Designing a minibinder against a BolA family transcriptional regulator

The binder covers a mostly helical surface of the target, together with neighboring loop and strand residues, where nonpolar, polar and charged side chains lie close together. The target is a BolA family transcriptional regulator from Pseudomonadota, and the binder is a helical miniprotein of 91 residues. Every structure and binding effect described here is computed, not measured.

Target sequence: METSETSETSMVTPEDIKSWITEKLPCDYIELDGDGQHFQAVIVSPAFAGKNTIQQHRLVYDALGTRMHAQIHALSMKTYTPEDWAAR

Starting binder sequence: QSEEEELDEFDFFIYNRGNYIEEYLLKNEDKIEDEELKRLMREFVRLNNRFKRLLEAAEEGGASEEERRELRRLYRRLRRLYREIMRRLRQ

Structure prediction before any mutation:
């Protein structure tokens, strides 16, 4: 009974997205907010070092994987290295 | 300013919609009875592959003005194809 992708049509929560990202991406800090349709993230990760904004966002998309296909309607992100975050 | 945002929007489309259609066709092509839908998906995949290659080049070394125009044309066409594909899948 519980083996299916739940029969519920429950909305994706910011906590779901946060969990999915941190499962694969090391994060010094991560903040997720959203209303089930549009989500906003601030993500601080040492993995972003040496990468431009587009490359940093791709790391997040890769971490989300197939969850990007069906479960996340819209996601805006601000990504930082720990160094850039501290210098804010 | 808007250039970086535009390239990110293209990446999001690939991850959100482009890869979905590719995986769908790969897994289900033999089961699709609607020949027009199958043709649309094949066209989508072909254009999406060109879109990915051009986008990668733009992100790595910058794109010429002509390449940026081609990216925008591909994106518009891919969005139109996506809408029609999804309309048929929902039937």
């Amino acid at each position: 009974m519980e083996t299916s992708e739940t029969s519920e049509t429950s909305m994706v929560t910011p906590e779901d997205i946060k969990s999915w990202i941190t499962e694969k991406l090391p994060c010094d800090y991560i903040e997720l907010d959203g209303d089930g349709q549009h989500f906003q993230a601030v993500i601080v990760s040492p993995a972003f070092a040496g990468k431009n904004t587009i490359q940093q966002h791709r790391l997040v998309y890769d971490a989300l994987g197939t969850r990007m296909h069906a479960q996340i309607h819209a996601l805006s992100m601000k990504t930082y290295t720990p160094e850039d975050w501290a210098a804010r | 300013q808007s250039e970086e945002e535009e390239l990110d929007e293209f990446d999001f489309f690939i991850y959100n919609r482009g890869n979905y259609i590719e995986e769908y066709l790969l897994k289900n092509e033999d089961k699709i009875e609607d020949e027009e839908l199958k043709r649309l998906m094949r066209e989508f995949v072909r254009l999406n592959n060109r879109f990915k290659r051009l986008l990668e080049a733009a992100e790595e070394g910058g794109a010429s003005e002509e390449e940026r125009r081609e990216l925008r044309r591909l994106y518009r066409r891919l969005r139109r194809l996506y809408r029609e594909i999804m309309r048929r899948l929902r039937q």

In the starting model, the binder's first helix lies across the target from T53 to A74, while its second helix reaches target I54 and R58. All mutations are in the binder. Each mutant is made from the parent, the best design so far, and compared with it.

1. What does D8S, in the first helix, do? Prediction: affinity is lower. Binder D8 rests against target H57 and hydrogen-bonds to H57 and Y61. Serine keeps only the bond to H57, so it may be too small to cover this patch. The starting design remains the parent.

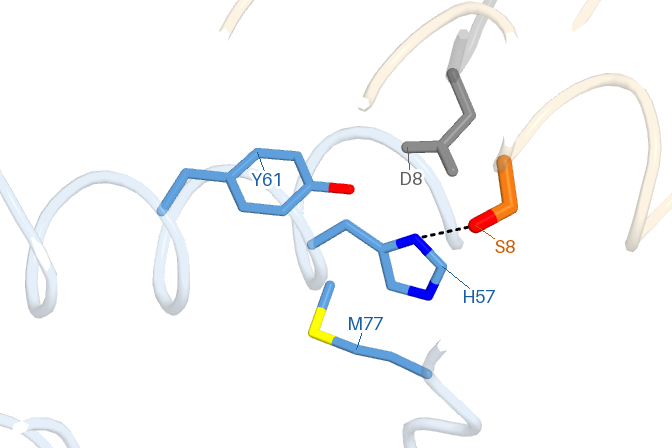
D8S near target H57, Y61 and M77, with the old side chain gray, the new one orange and target residues blue. These views use one predicted model apiece and draw its polar contacts as dashes; some don't hold up in repeat predictions, and the text doesn't count them.

2. How does N19L, farther along that helix, fare? Prediction: it underperforms in silico and is dropped. Asparagine only grazes target H69, and leucine makes no lasting contact with the target. So faint a difference does not clearly explain the loss.

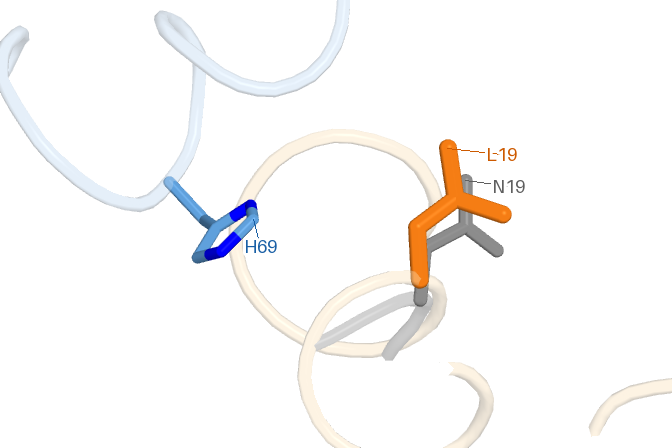
N19L beside target H69.

3. What follows from D11L, in the middle of the first helix's binding face? Prediction: a gain in affinity. Aspartate forms a salt bridge with target R58. Leucine gives that up but still touches R58 and also meets target H57 and Y61. Burying a nonpolar side chain against these rings probably repays the lost charge pair. D11L is carried forward.

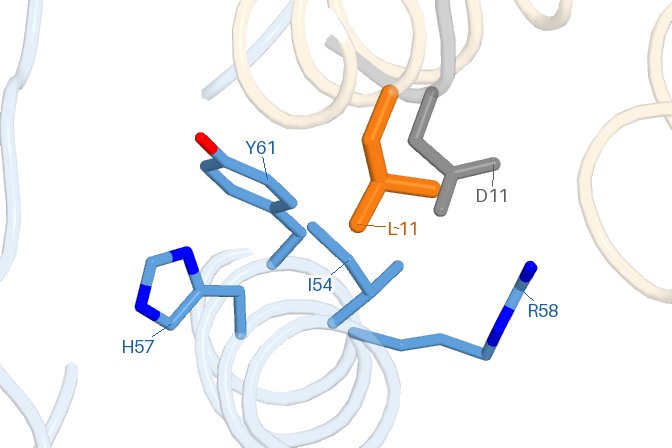
D11L among target I54, H57, R58 and Y61.

4. Does E4R, near the start of the first helix, help or hurt? Prediction: affinity is much lower, and E4 stays. Glutamate and arginine both lie against target T53, so the contacts do not explain the drop. The reversal of charge may be responsible.

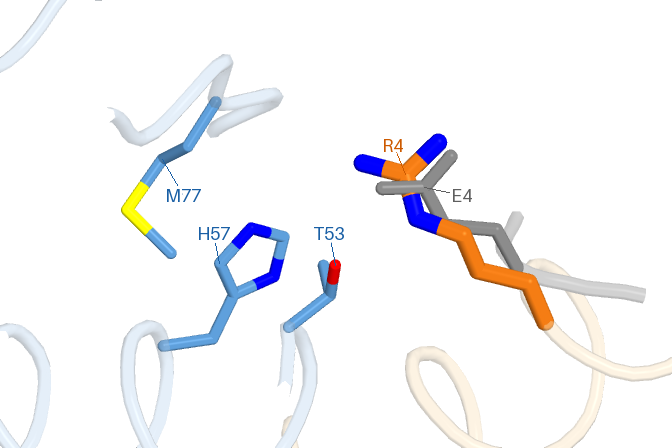
E4R with target T53, H57 and M77.

5. What happens with E59G, in the second helix? Prediction: a loss, leaving the parent unchanged. Glutamate leans on target I54 and forms a salt bridge with target R58. Glycine preserves only a backbone hydrogen bond to target N52, which suggests that the side chain does useful work.

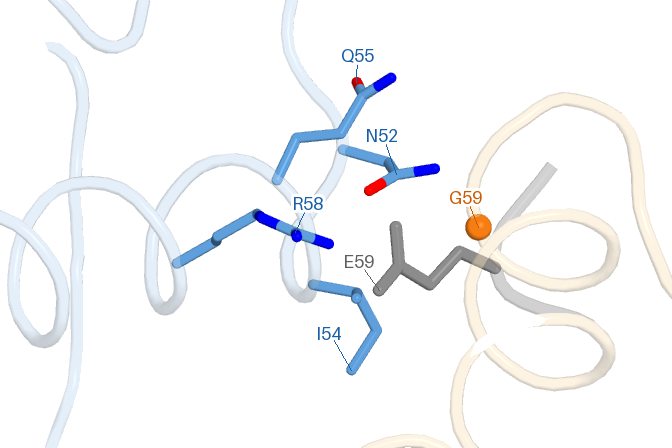
E59G near target N52, I54, Q55 and R58.

6. How does L11T compare with the parent? Prediction: it underperforms by a wide margin, so leucine stays. Threonine still touches target H57 and Y61 but no longer reaches R58. Binder F12 picks up target L75, but binder D8 loses its bond to target Y61, and binder Y15 no longer nestles against target D62 and M68. A shorter, more polar residue seems to unsettle its neighbors too.

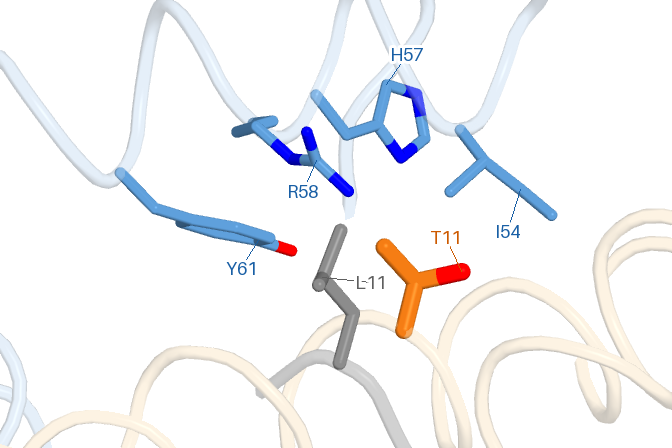
L11T among target I54, H57, R58 and Y61.

7. What is the effect of E4H? Prediction: affinity is lower, and the mutant is set aside. Histidine keeps glutamate's contact with target T53 and adds target I54. Extra contact is no guarantee of a gain, and the missing negative charge may matter more.

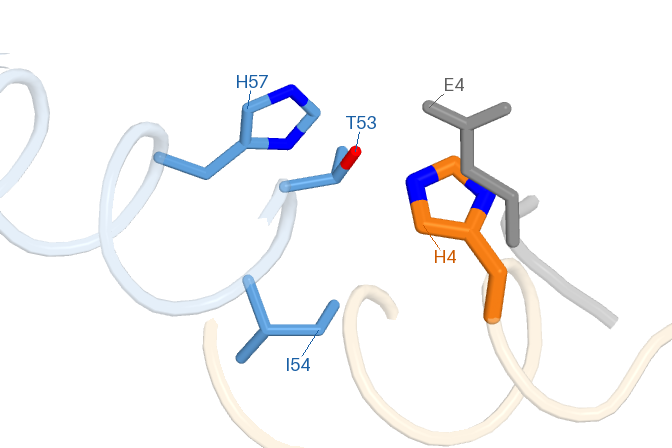
E4H beside target T53, I54 and H57.

8. Where does E59R leave the design? Prediction: a large loss, so E59 is retained. Arginine still meets target I54, but the backbone bond to target N52 disappears, and a positive charge now sits near target R58. Trading a salt bridge for repulsion is the likely cause.

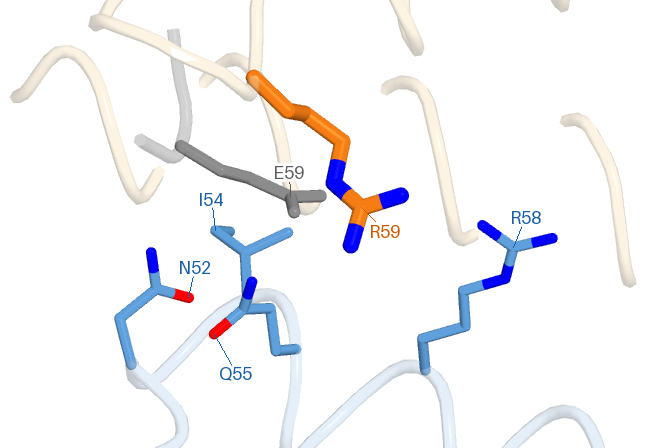
E59R near target N52, I54, Q55 and R58.

9. What does Y20F, in the first helix, change? Prediction: it outperforms the parent in silico and is carried forward with D11L. Both rings rest on target H69, so the contacts offer no clear reason. Perhaps tyrosine's hydroxyl is costly to shield from water when it has no bonding partner on the target.

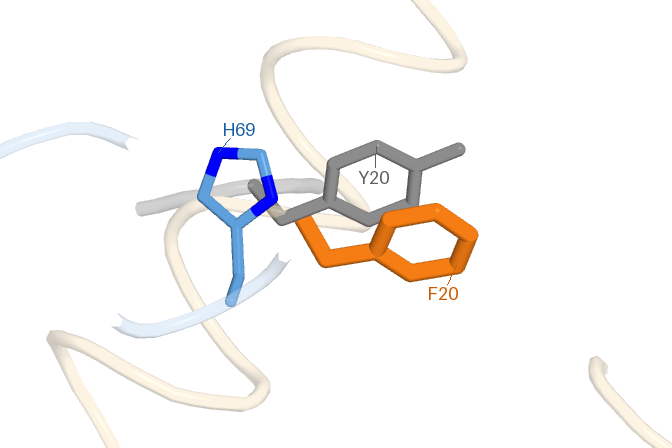
Y20F beside target H69.

10. How does the interface respond to Y15M, in the first helix? Prediction: affinity is lower, and Y15 stays. Tyrosine hydrogen-bonds to target R58 and D62 and fits against both, as well as Y61 and M68. Methionine touches only R58 and Y61. The site appears to use both the broad ring and its polar tip.

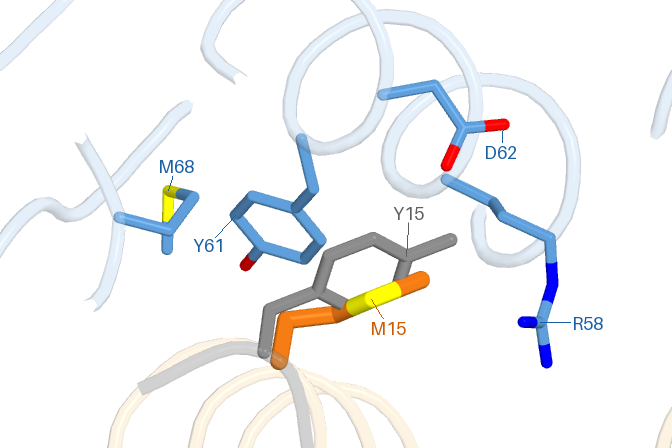
Y15M among target R58, Y61, D62 and M68.

11. What does E59G do now that the parent carries F20? Prediction: a large loss, and the mutation is again discarded. As before, the backbone bond to target N52 survives while the contact with target I54 and the salt bridge to R58 vanish. Glycine may also loosen the helix. The contacts do not show why the penalty is greater this time.

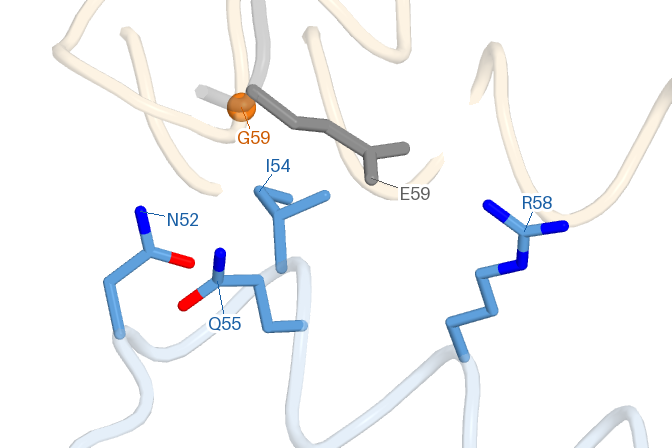
E59G with target N52, I54, Q55 and R58.

12. What comes of F12A, in the first helix? Prediction: it underperforms, so F12 remains. Phenylalanine sits against target Y61 and M68, whereas alanine just brushes Y61. Binder L11 gains target I54, but binder D8 and E59 lose their hydrogen bonds to target Y61 and N52, respectively, and binder Y15 loses target M68. The ring probably helps seat the helix.

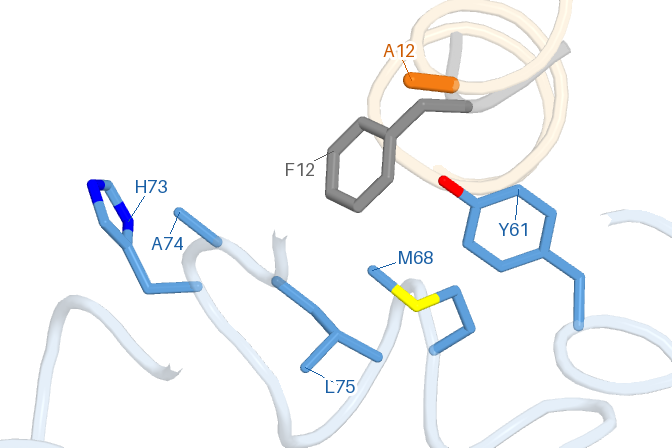
F12A near target Y61, M68, H73, A74 and L75.

13. How does D8V turn out? Prediction: affinity is higher. Valine gives up aspartate's hydrogen bonds to target H57 and Y61, yet stays against H57 and adds target I54. Serine kept a hydrogen bond without that close fit and underperformed, so nonpolar contact seems to count for more here. D8V joins D11L and Y20F in the parent.

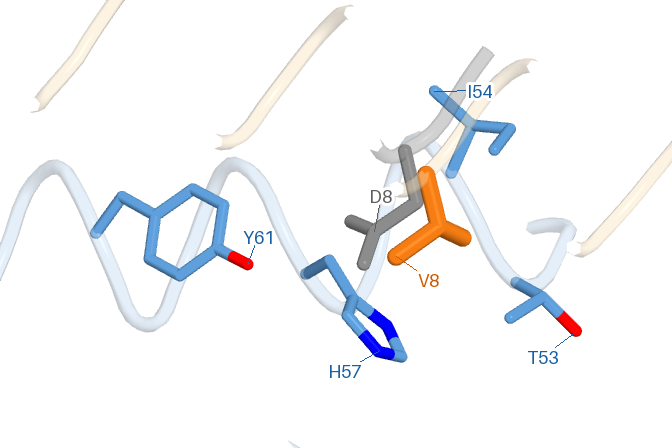
D8V among target T53, I54, H57 and Y61.

14. Does N16K, in the first helix, help or hurt? Prediction: a loss, and N16 is kept. Asparagine hydrogen-bonds to the target backbone at M68 and I72. Lysine does too, while also bonding to the backbone of target H69 and touching H73. However, binder F12 loses target A74 and binder Y15 loses target M68. Fitting the longer side chain may come at these neighbors' expense.

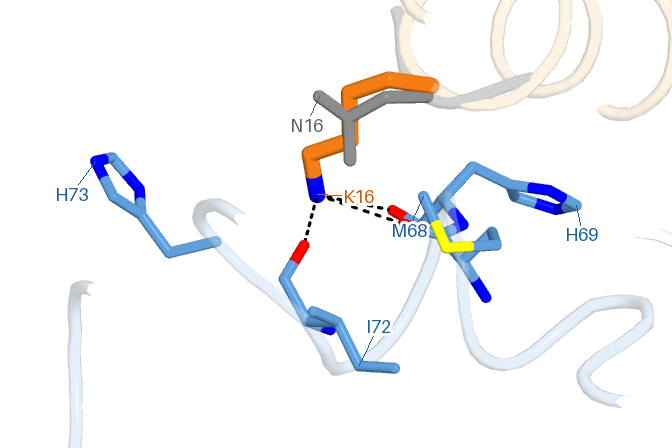
N16K near target M68, H69, I72 and H73.

15. What about E4N? Prediction: affinity is lower, so the parent stands. In this parent, glutamate both touches and hydrogen-bonds to target T53. Asparagine only skims target T53 and I54, perhaps because it is shorter. Like arginine and histidine, it also lacks the negative charge.

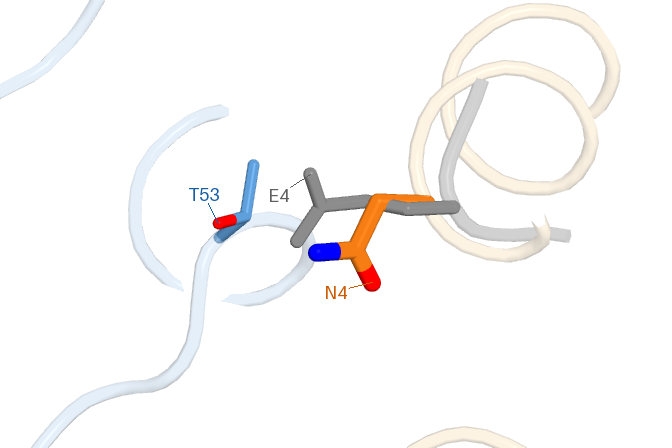
E4N beside target T53.

16. How does M41L, in the second helix, perform? Prediction: affinity is about the same, and the mutation is not adopted. Neither residue makes sustained contact with the target, and swapping similar nonpolar side chains presumably disturbs little.

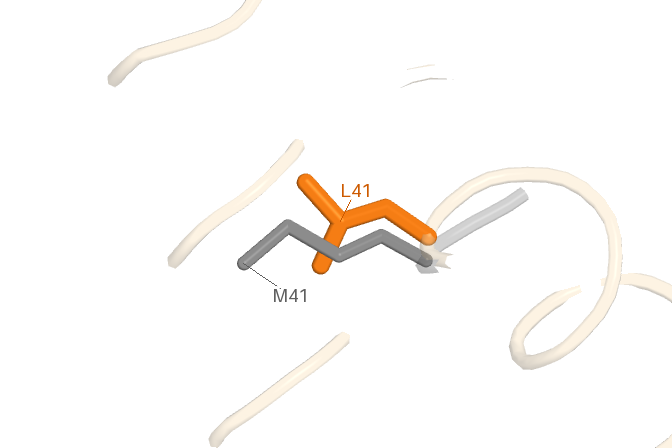
M41L in the binder's second helix.

17. What does R88K, in the third helix, do? Prediction: essentially no change, so R88 stays. Neither arginine nor lysine engages the target persistently, and both are positively charged, which probably explains the tie.

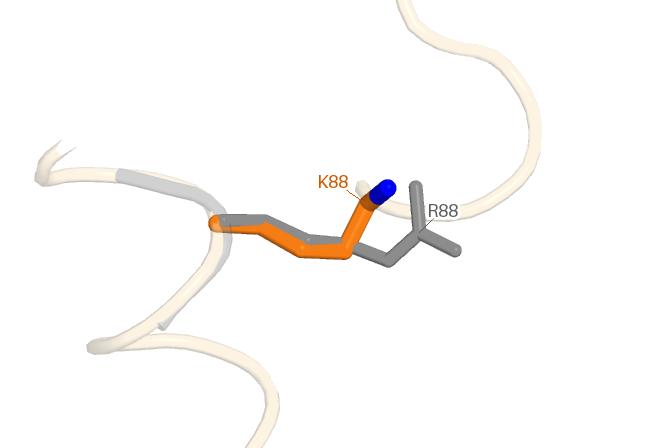
R88K in the binder's third helix.

18. How does Y15M fare with V8 in the parent? Prediction: it underperforms again and is not kept. Methionine now touches only target Y61, giving up tyrosine's bonds to target R58 and D62 and its contact with M68. Binder F20 also loses target H69. Losses in different parents suggest that tyrosine itself suits this site.

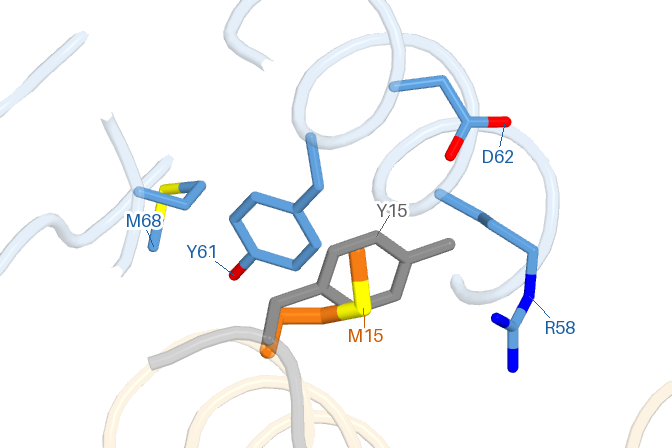
Y15M with target R58, Y61, D62 and M68.

The best design is D8V/D11L/Y20F. It far outperforms the starting binder in silico, and its interface is modelled with confidence.

Final binder sequence: QSEEEELVEFLFFIYNRGNFIEEYLLKNEDKIEDEELKRLMREFVRLNNRFKRLLEAAEEGGASEEERRELRRLYRRLRRLYREIMRRLRQ

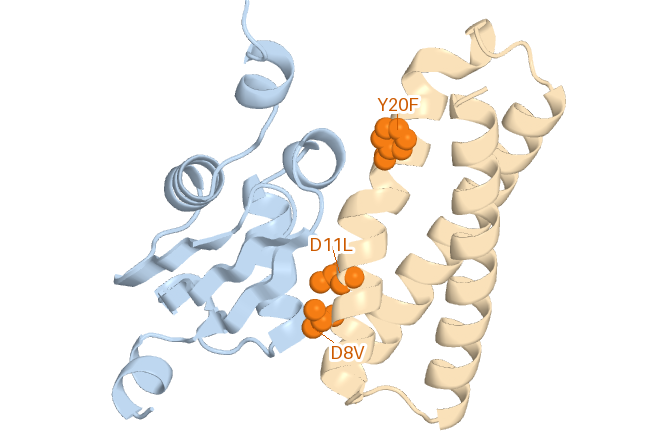
The final complex, with the target pale blue, the binder pale orange and the side chains of D8V/D11L/Y20F as orange spheres.

Against this target, the predictions favor a first helix with a largely nonpolar face. Binder L7 and V8 cover target I54, with V8 also meeting H57. Binder L11 spans target H57, R58 and Y61, and binder F12 lies against target Y61, M68, A74 and L75. Beside target H69, phenylalanine is preferred to tyrosine at binder position 20, and asparagine to leucine at 19. Binder E23 also bonds to that histidine, although neither it nor L7 is tested by mutation.

Around this face, the predictions favor particular polar side chains: glutamate at binder position 4 for target T53, tyrosine at 15 for target R58 and D62, asparagine at 16 for the target backbone, and glutamate at 59 for target I54 and R58. They disfavor positive charges at binder positions 4, 16 and 59, serine at 8, threonine at 11, glycine at 59, and removal of the aromatic rings at 12 and 15.